User: The target is the bacterial PTS system lactose-specific transporter subunit IIA: MEKYEQIAFQIISNVGMAKSTFMEAISKSKEGNYTDADNLLKEGNQYLIDGHKVHKDLIQEEAKGESIPMNLLLVHAEDQLMSSEIIKEMAKELIYIHKHYKNN

The starting nanobody, numbered sequentially along its chain, is: QVQLVESGGGLVQAGGSLRLSCAASGFTSRINAMWWYRQAPGKEREWVAAIFIGDGFKWYADSVKGRFTISRDNAKNTVYLQMNSLKPEDTAVYYCNVGVKIPGGPLQEYWGQGTQVTVSA

The predicted pose of the binder on its target:
């Protein structure tokens, strides 16, 4: 129980930071600061990679035949992984739009 | 220097309320998560509540769910623990913990000195 709670907390922590960082990247692109926006995309992606590394440990435990308890904490960790991947792709598109298509 | 200062502990009768606070200062990196832990006499330290700064997610130990609420001041690096319907078994030293995660790096944890909460029958 404590082991899987710790895994879930690590996933939530990393992917939550990724999500926040991607949203900040969009914000910087709206201000015309495309250098900061691109750097924030890279930073956010590294948080997401860190989250996936932690998630891989959970997959490896299941592959060994371990029964993994599913609770709302683990469900939240899983849904935040997916959410952060989607936000990454949207941030890329929004930054592209702001760089190449300004509304004045 | 990094500093965590807890306050708000004290003596309260069962059924009463207390509000703990933890002021974090001296952090140069974004805080990743803030936690409350407690340690009763003769027992291991246990986590009580967590707030994850990135997505605002909050999670509670089963023993306090519905009675305790963790929250954060958006303008400051201060976290609160509102403790309602207190029971004698909530008697413990309560510790603030702050986690900092640099992308690609290890999690760094910082601990406060603790604040005593005593709940009398």
């Amino acid at each position: 129980m404590e082991k899987y709670e710790q895994i879930a907390f690590q996933i939530i922590s990393n992917v939550g930071m990724a999500k926040s960082t991607f949203m900040e990247a969009i914000s910087k692109s709206k201000e015309g600061n495309y250098t900061d926006a691109d750097n924030l995309l890279k930073e956010g992606n590294q948080y997401l990679i860190d989250g996936h590394k932690v998630h891989k440990d959970l997959i490896q435990e299941e592959a060994k035949g371990e029964s993994i308890p599913m609770n709302l904490l683990l469900v939240h960790a899983e849904d935040q992984l997916m959410s952060s991947e989607i936000i990454k792709e949207m941030a890329k598109e929004l930054i592209y739009i702001h760089k190449h298509y300004k509304n004045n | 220097q990094v500093q965590l200062v807890e306050s708000g502990g004290g003596l309260v009768q069962a059924g009463g309320s207390l509000r703990l606070s933890c002021a974090a200062s001296g952090f140069t990196s974004r805080i990743n998560a803030m936690w409350w832990y407690r340690q009763a006499p003769g027992k291991e330290r246990e986590w009580v509540a967590a707030i994850f700064i990135g997505d605002g997610f909050k999670w509670y130990a089963d023993s306090v769910k519905g009675r305790f609420t963790i929250s954060r001041d958006n303008a400051k690096n201060t976290v609160y623990l509102q403790m309602n319907s207190l029971k004698p078994e909530d008697t413990a030293v309560y510790y603030c913990n702050v986690g900092v995660k640099i992308p690609g790096g290890p999690l760094q944890e910082y601990w406060g000195q603790g604040t005593q909460v005593t709940v009398s029958a």

Every structure and binding outcome here is predicted by computation rather than measured. What does N32S do in the binder's CDR1?

Expert: Predicted binding is improved. Like Asn32, Ser32 hydrogen-bonds to the target's Ser13 and rests against its Met17. The shorter side chain may make the same bond with an easier fit against the helix. This becomes the best design so far.

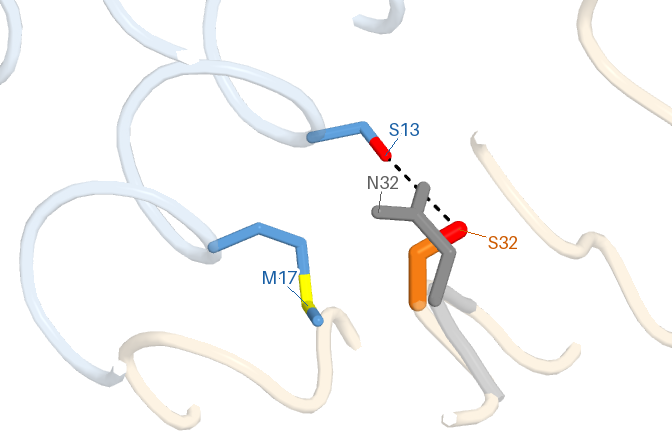
N32S beside the target's Ser13 and Met17, with the old side chain gray, the new one orange and target residues blue. Dashes in these pictures mark polar contacts in a single prediction; the text goes by what most predictions agree on, which may be fewer bonds.

User: What about G54T in CDR2 together with I102Q in CDR3?

Expert: The ranking is about the same, so neither is kept. Gly54 only grazes the target's Gly16, Met17 and Ser20, whereas Thr54 settles against Gly16. Gln102, like Ile102, hardly reaches the target. The binder's Arg30 gains a hydrogen bond to Ser20 but loses its salt bridges to Glu24 and Glu43, so gains and losses may cancel.

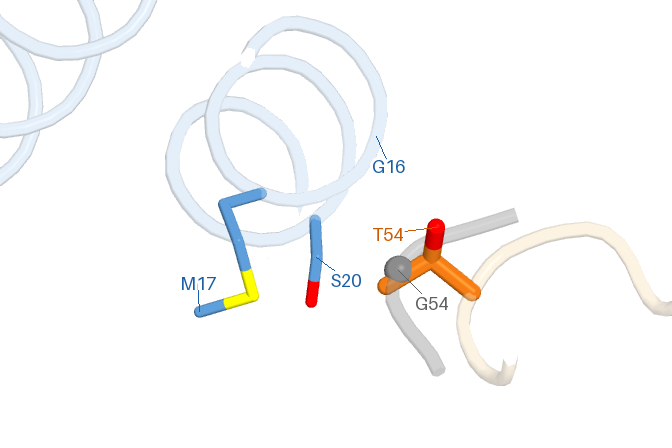
G54T with the target's Gly16, Met17 and Ser20.

User: How does W59K in CDR2 fare?

Expert: It is predicted to bind worse, and Trp59 stays. The tryptophan lies on a hydrophobic patch formed by the target's Phe9, Leu72 and Leu73. Lysine loses Leu72, and the binder's Asp55 loses its hydrogen bond to His76. A thin, charged side chain probably covers this patch poorly.

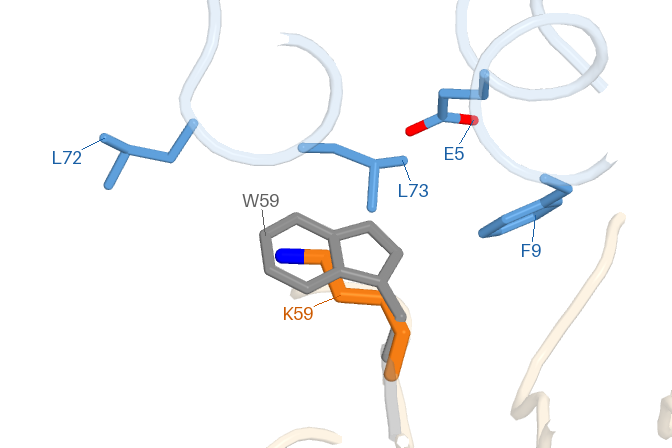
W59K with the target's Glu5, Phe9, Leu72 and Leu73.

User: And G54S?

Expert: Predicted binding is essentially unchanged, so Gly54 remains. Ser54 sits against the target's Gly16, and the binder's Lys101 gains a hydrogen bond to Asn14. Meanwhile its Trp35 and Phe52 lose contact with Phe9 and Ser13, respectively, which may offset those gains.

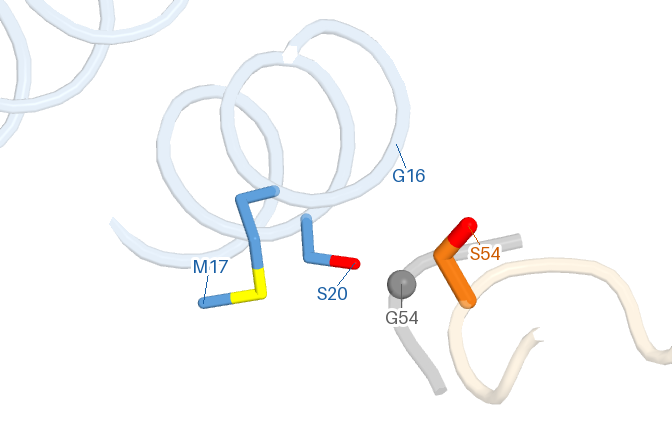
G54S with the target's Gly16, Met17 and Ser20.

User: What happens with I102G?

Expert: The design ranks higher and becomes the best so far. Both isoleucine and glycine merely skim the target's Tyr47 and Asp50, so direct contact doesn't explain it. Glycine may let CDR3 bend more comfortably. The neighboring Lys101 trades packing on the target's Tyr47 for a hydrogen bond to Asn14.

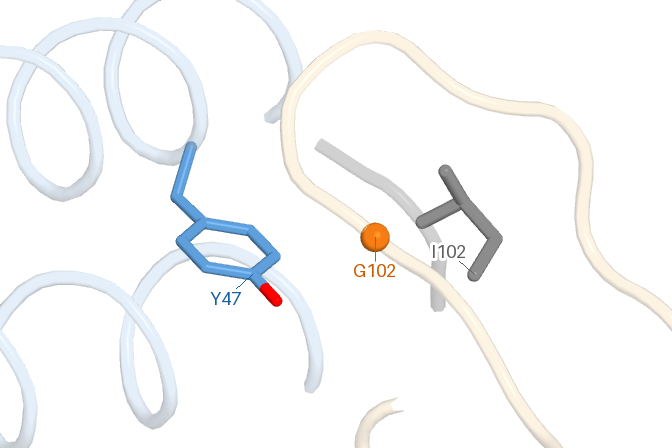
I102G near the target's Tyr47.

User: What does G54L do on that background?

Expert: By the model, it is much less likely to bind, and is dropped. Leu54 presses on the target's Gly16 and Met17, which glycine only brushed. The binder's Trp35, Phe52 and Phe57 lose contact with Met1, Ser13 and Ile12, respectively, suggesting that accommodating leucine unsettles the aromatic face.

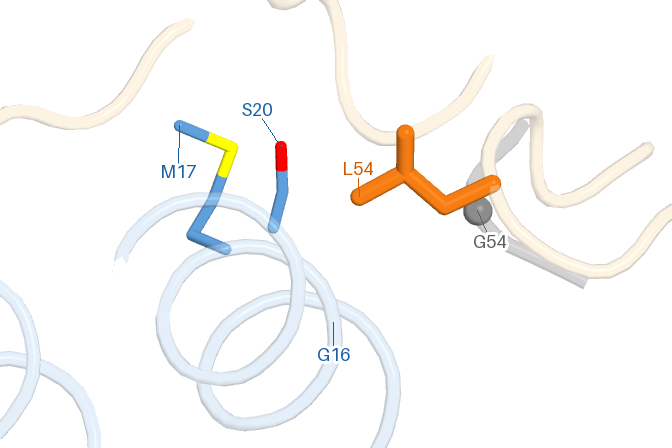
G54L with the target's Gly16, Met17 and Ser20, the old binder laid onto the new pose.

User: How about G102V?

Expert: Predicted binding is reduced, so Gly102 stays. Valine has no more hold on the target's Tyr47 and Asp50 than glycine does. Like isoleucine, it branches next to the backbone, which fits the idea that this loop benefits from flexibility.

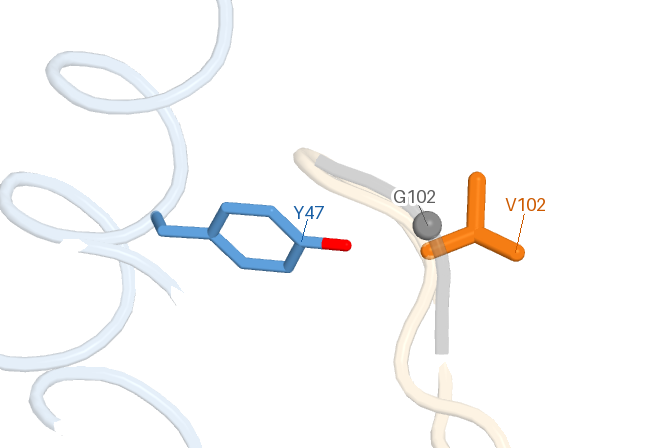
G102V near the target's Tyr47.

User: What comes of G54N?

Expert: It ranks lower and is not kept. Unlike glycine, Asn54 hydrogen-bonds to the target's Ser20 and the backbone of Gly16. However, the binder's Trp35 comes away from Met1 and Phe9, and Phe52 from Ser13. The new bonds may not repay that lost packing.

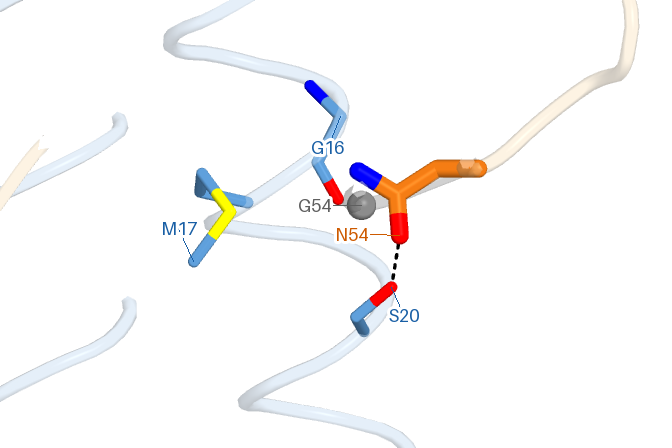
G54N with the target's Gly16, Met17 and Ser20.

User: And G104N in CDR3?

Expert: The model predicts far worse binding, so Gly104 stays. Asn104 retains glycine's backbone hydrogen bond to the target's Asp50 and adds packing on Gln46, so the contacts don't account for the drop. The loop may need a backbone shape that glycine adopts more easily.

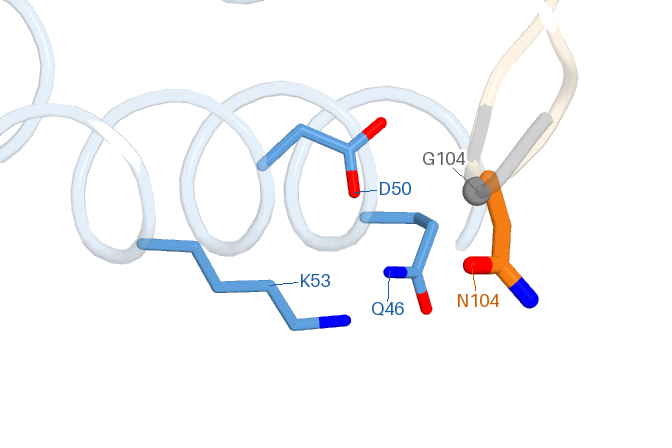
G104N with the target's Gln46, Asp50 and Lys53.

User: What is the outcome for W59I?

Expert: Predicted binding falls, and the mutation is discarded. Ile59 touches the target's Phe9 and Leu73, just as Trp59 does in the best design so far. Being hydrophobic seems insufficient, perhaps because the broad indole ring covers more surface.

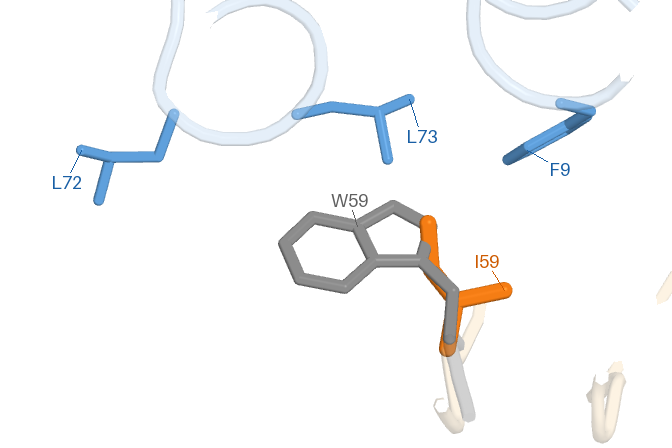
W59I with the target's Phe9, Leu72 and Leu73.

User: What about A33S in CDR1 together with G54D?

Expert: The pair is predicted to bind better, and both enter the best design so far. Position 33 has no stable target contact before or after. Where glycine barely reached, Asp54 lies against the target's Gly16 and Lys19, forms a salt bridge with Lys19 and hydrogen-bonds to Ser20. A carboxylate suits those neighbors, but the gain cannot be assigned to either mutation alone.

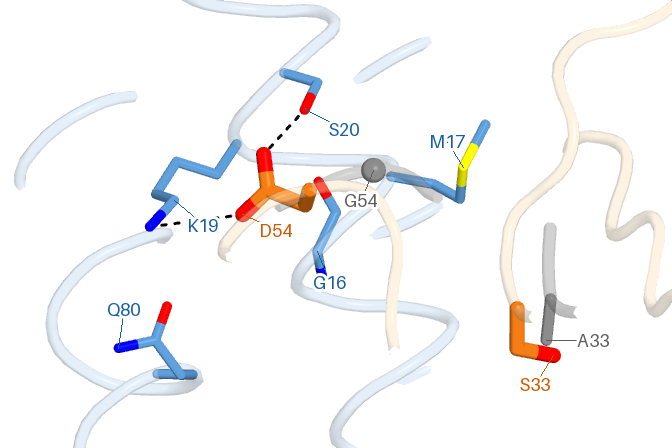
G54D and A33S with the target's Gly16, Met17, Lys19, Ser20 and Gln80.

User: What does D54L do from there?

Expert: This design ranks lower, so Asp54 stays. Leucine contacts the target's Gly16, Met17 and Ser20 but gives up the salt bridge and hydrogen bond. The binder's Ser32 and Phe52 also lose their hold on Ser13. As before, leucine here seems to disturb nearby contacts.

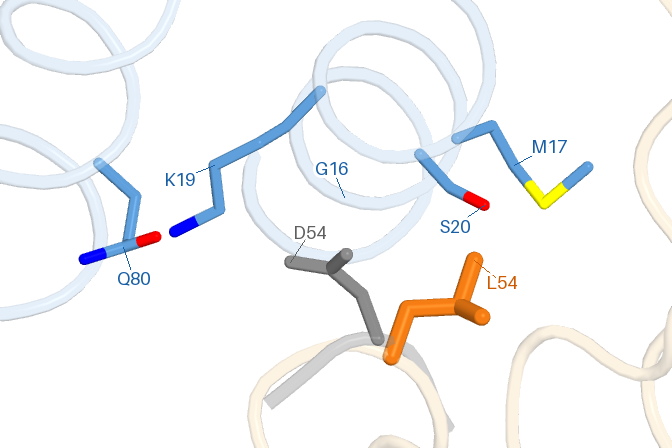
D54L with the target's Gly16, Met17, Lys19, Ser20 and Gln80.

User: How do R30W in CDR1 and F52Q in CDR2 fare together?

Expert: Predicted binding is greatly reduced, and neither is kept. The model cannot place this binder reliably, so its new contacts are unknown. Arg30 had lain on the target's Met17, hydrogen-bonded to Thr21 and paired with Glu43, while Phe52 covered Phe9, Ile12 and Ser13. Losing the charge, the ring or both could be responsible.

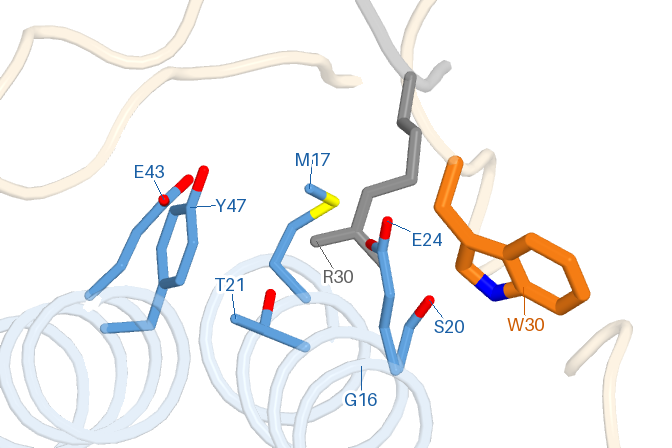
R30W with the target's Gly16, Met17, Ser20, Thr21, Glu24, Glu43 and Tyr47.

User: And W59M?

Expert: It ranks far lower, and Trp59 remains. No dependable binding position emerges. Flexible methionine presumably cannot replace the rigid ring over the target's Phe9, Leu72 and Leu73, in line with the lysine and isoleucine results.

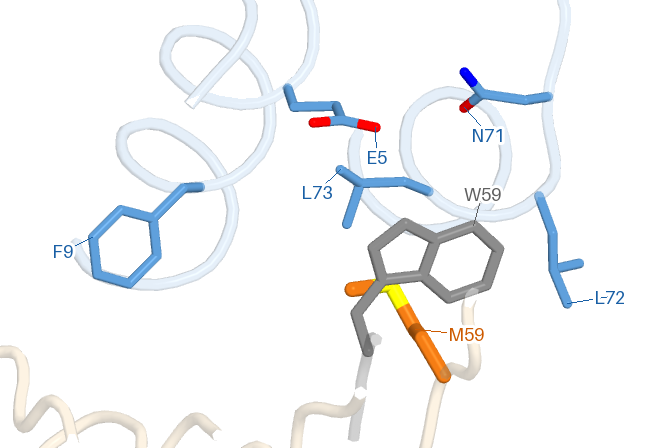
W59M with the target's Glu5, Phe9, Asn71, Leu72 and Leu73.

User: What happens with P103N in CDR3?

Expert: The model finds binding much less likely, so Pro103 stays. Proline nestles against the target's Glu43, Gln46 and Tyr47, whereas the asparagine design has no trustworthy placement. The proline ring may both supply a packing surface and fix the loop's turn.

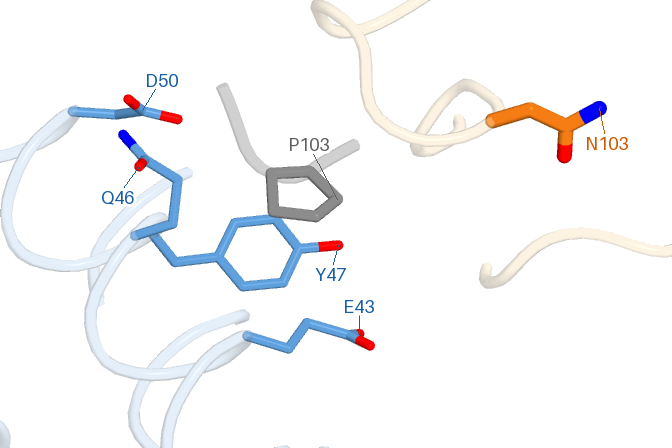
P103N with the target's Glu43, Gln46, Tyr47 and Asp50, the variant laid onto the earlier design's pose.

User: How about D54Y?

Expert: Predicted binding holds about level, and Asp54 is retained. Tyr54 replaces aspartate's polar bonds with packing along the target's Gly16, Lys19 and Ser20, while the binder's Arg30 gains a hydrogen bond to Ser20. The salt bridge therefore looks replaceable, and bulk alone cannot explain leucine's results.

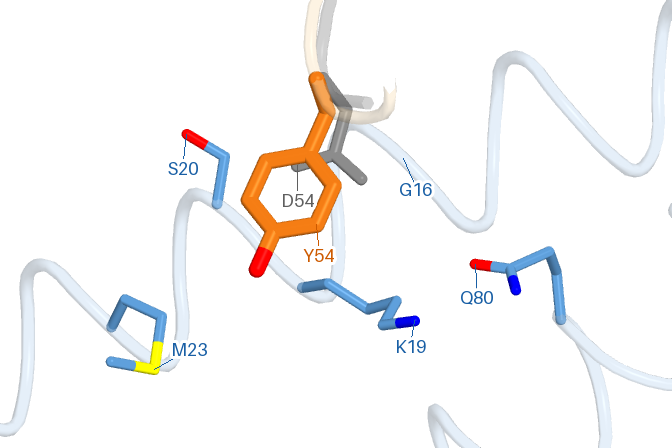
D54Y with the target's Gly16, Lys19, Ser20, Met23 and Gln80.

User: What does S32A do?

Expert: It is predicted to bind far worse, so Ser32 stays. Alanine still touches the target's Met17 but lacks the hydroxyl that bonds to Ser13. The binder's Phe52 and Phe57 also slip off Ser13 and Ile12, respectively. That hydrogen bond, which asparagine also makes, probably helps seat the aromatic face.

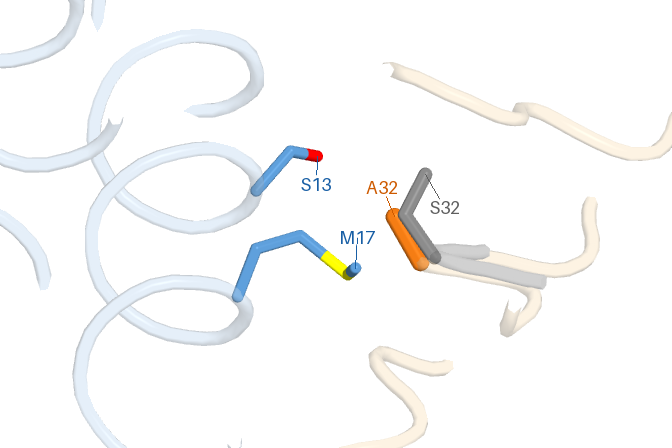
S32A with the target's Ser13 and Met17.

User: Which design is best overall, and what does this target want?

Expert: The best carries N32S, A33S, G54D and I102G. It ranks far above the start and has a confidently predicted interface. Its sequence is: QVQLVESGGGLVQAGGSLRLSCAASGFTSRISSMWWYRQAPGKEREWVAAIFIDDGFKWYADSVKGRFTISRDNAKNTVYLQMNSLKPEDTAVYYCNVGVKGPGGPLQEYWGQGTQVTVSA

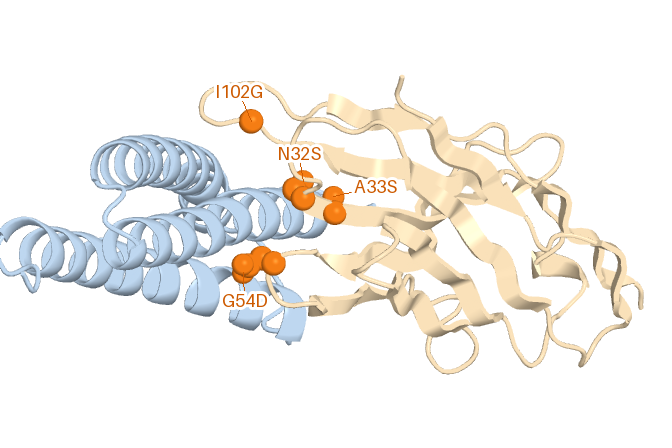
The final complex, with the target pale blue, the binder pale orange and the side chains that differ from the start as orange spheres.

The predictions favor an aromatic face over the target's Phe9, Ile12, Leu72 and Leu73, supplied by the binder's Trp35, Trp47, Phe52, Phe57 and Trp59. Of these, only Trp59 is tested alone, and lysine, isoleucine and methionine all fall short. Binder position 32 does best with a small hydrogen-bonding side chain facing the target's Ser13, and poorly with alanine.

Around this face, the best design pairs the binder's Arg30 with the target's Glu43, Asp54 with Lys19, Asp55 with His76, and Lys101 with Asp50. At binder position 54, the predictions favor aspartate or tyrosine, both seen only alongside Ser33, and disfavor leucine and asparagine. In CDR3 they favor Gly102, Pro103 and Gly104, probably for loop shape as well as contact. They argue against branched side chains at 102, asparagine at 103 or 104, and combining R30W with F52Q.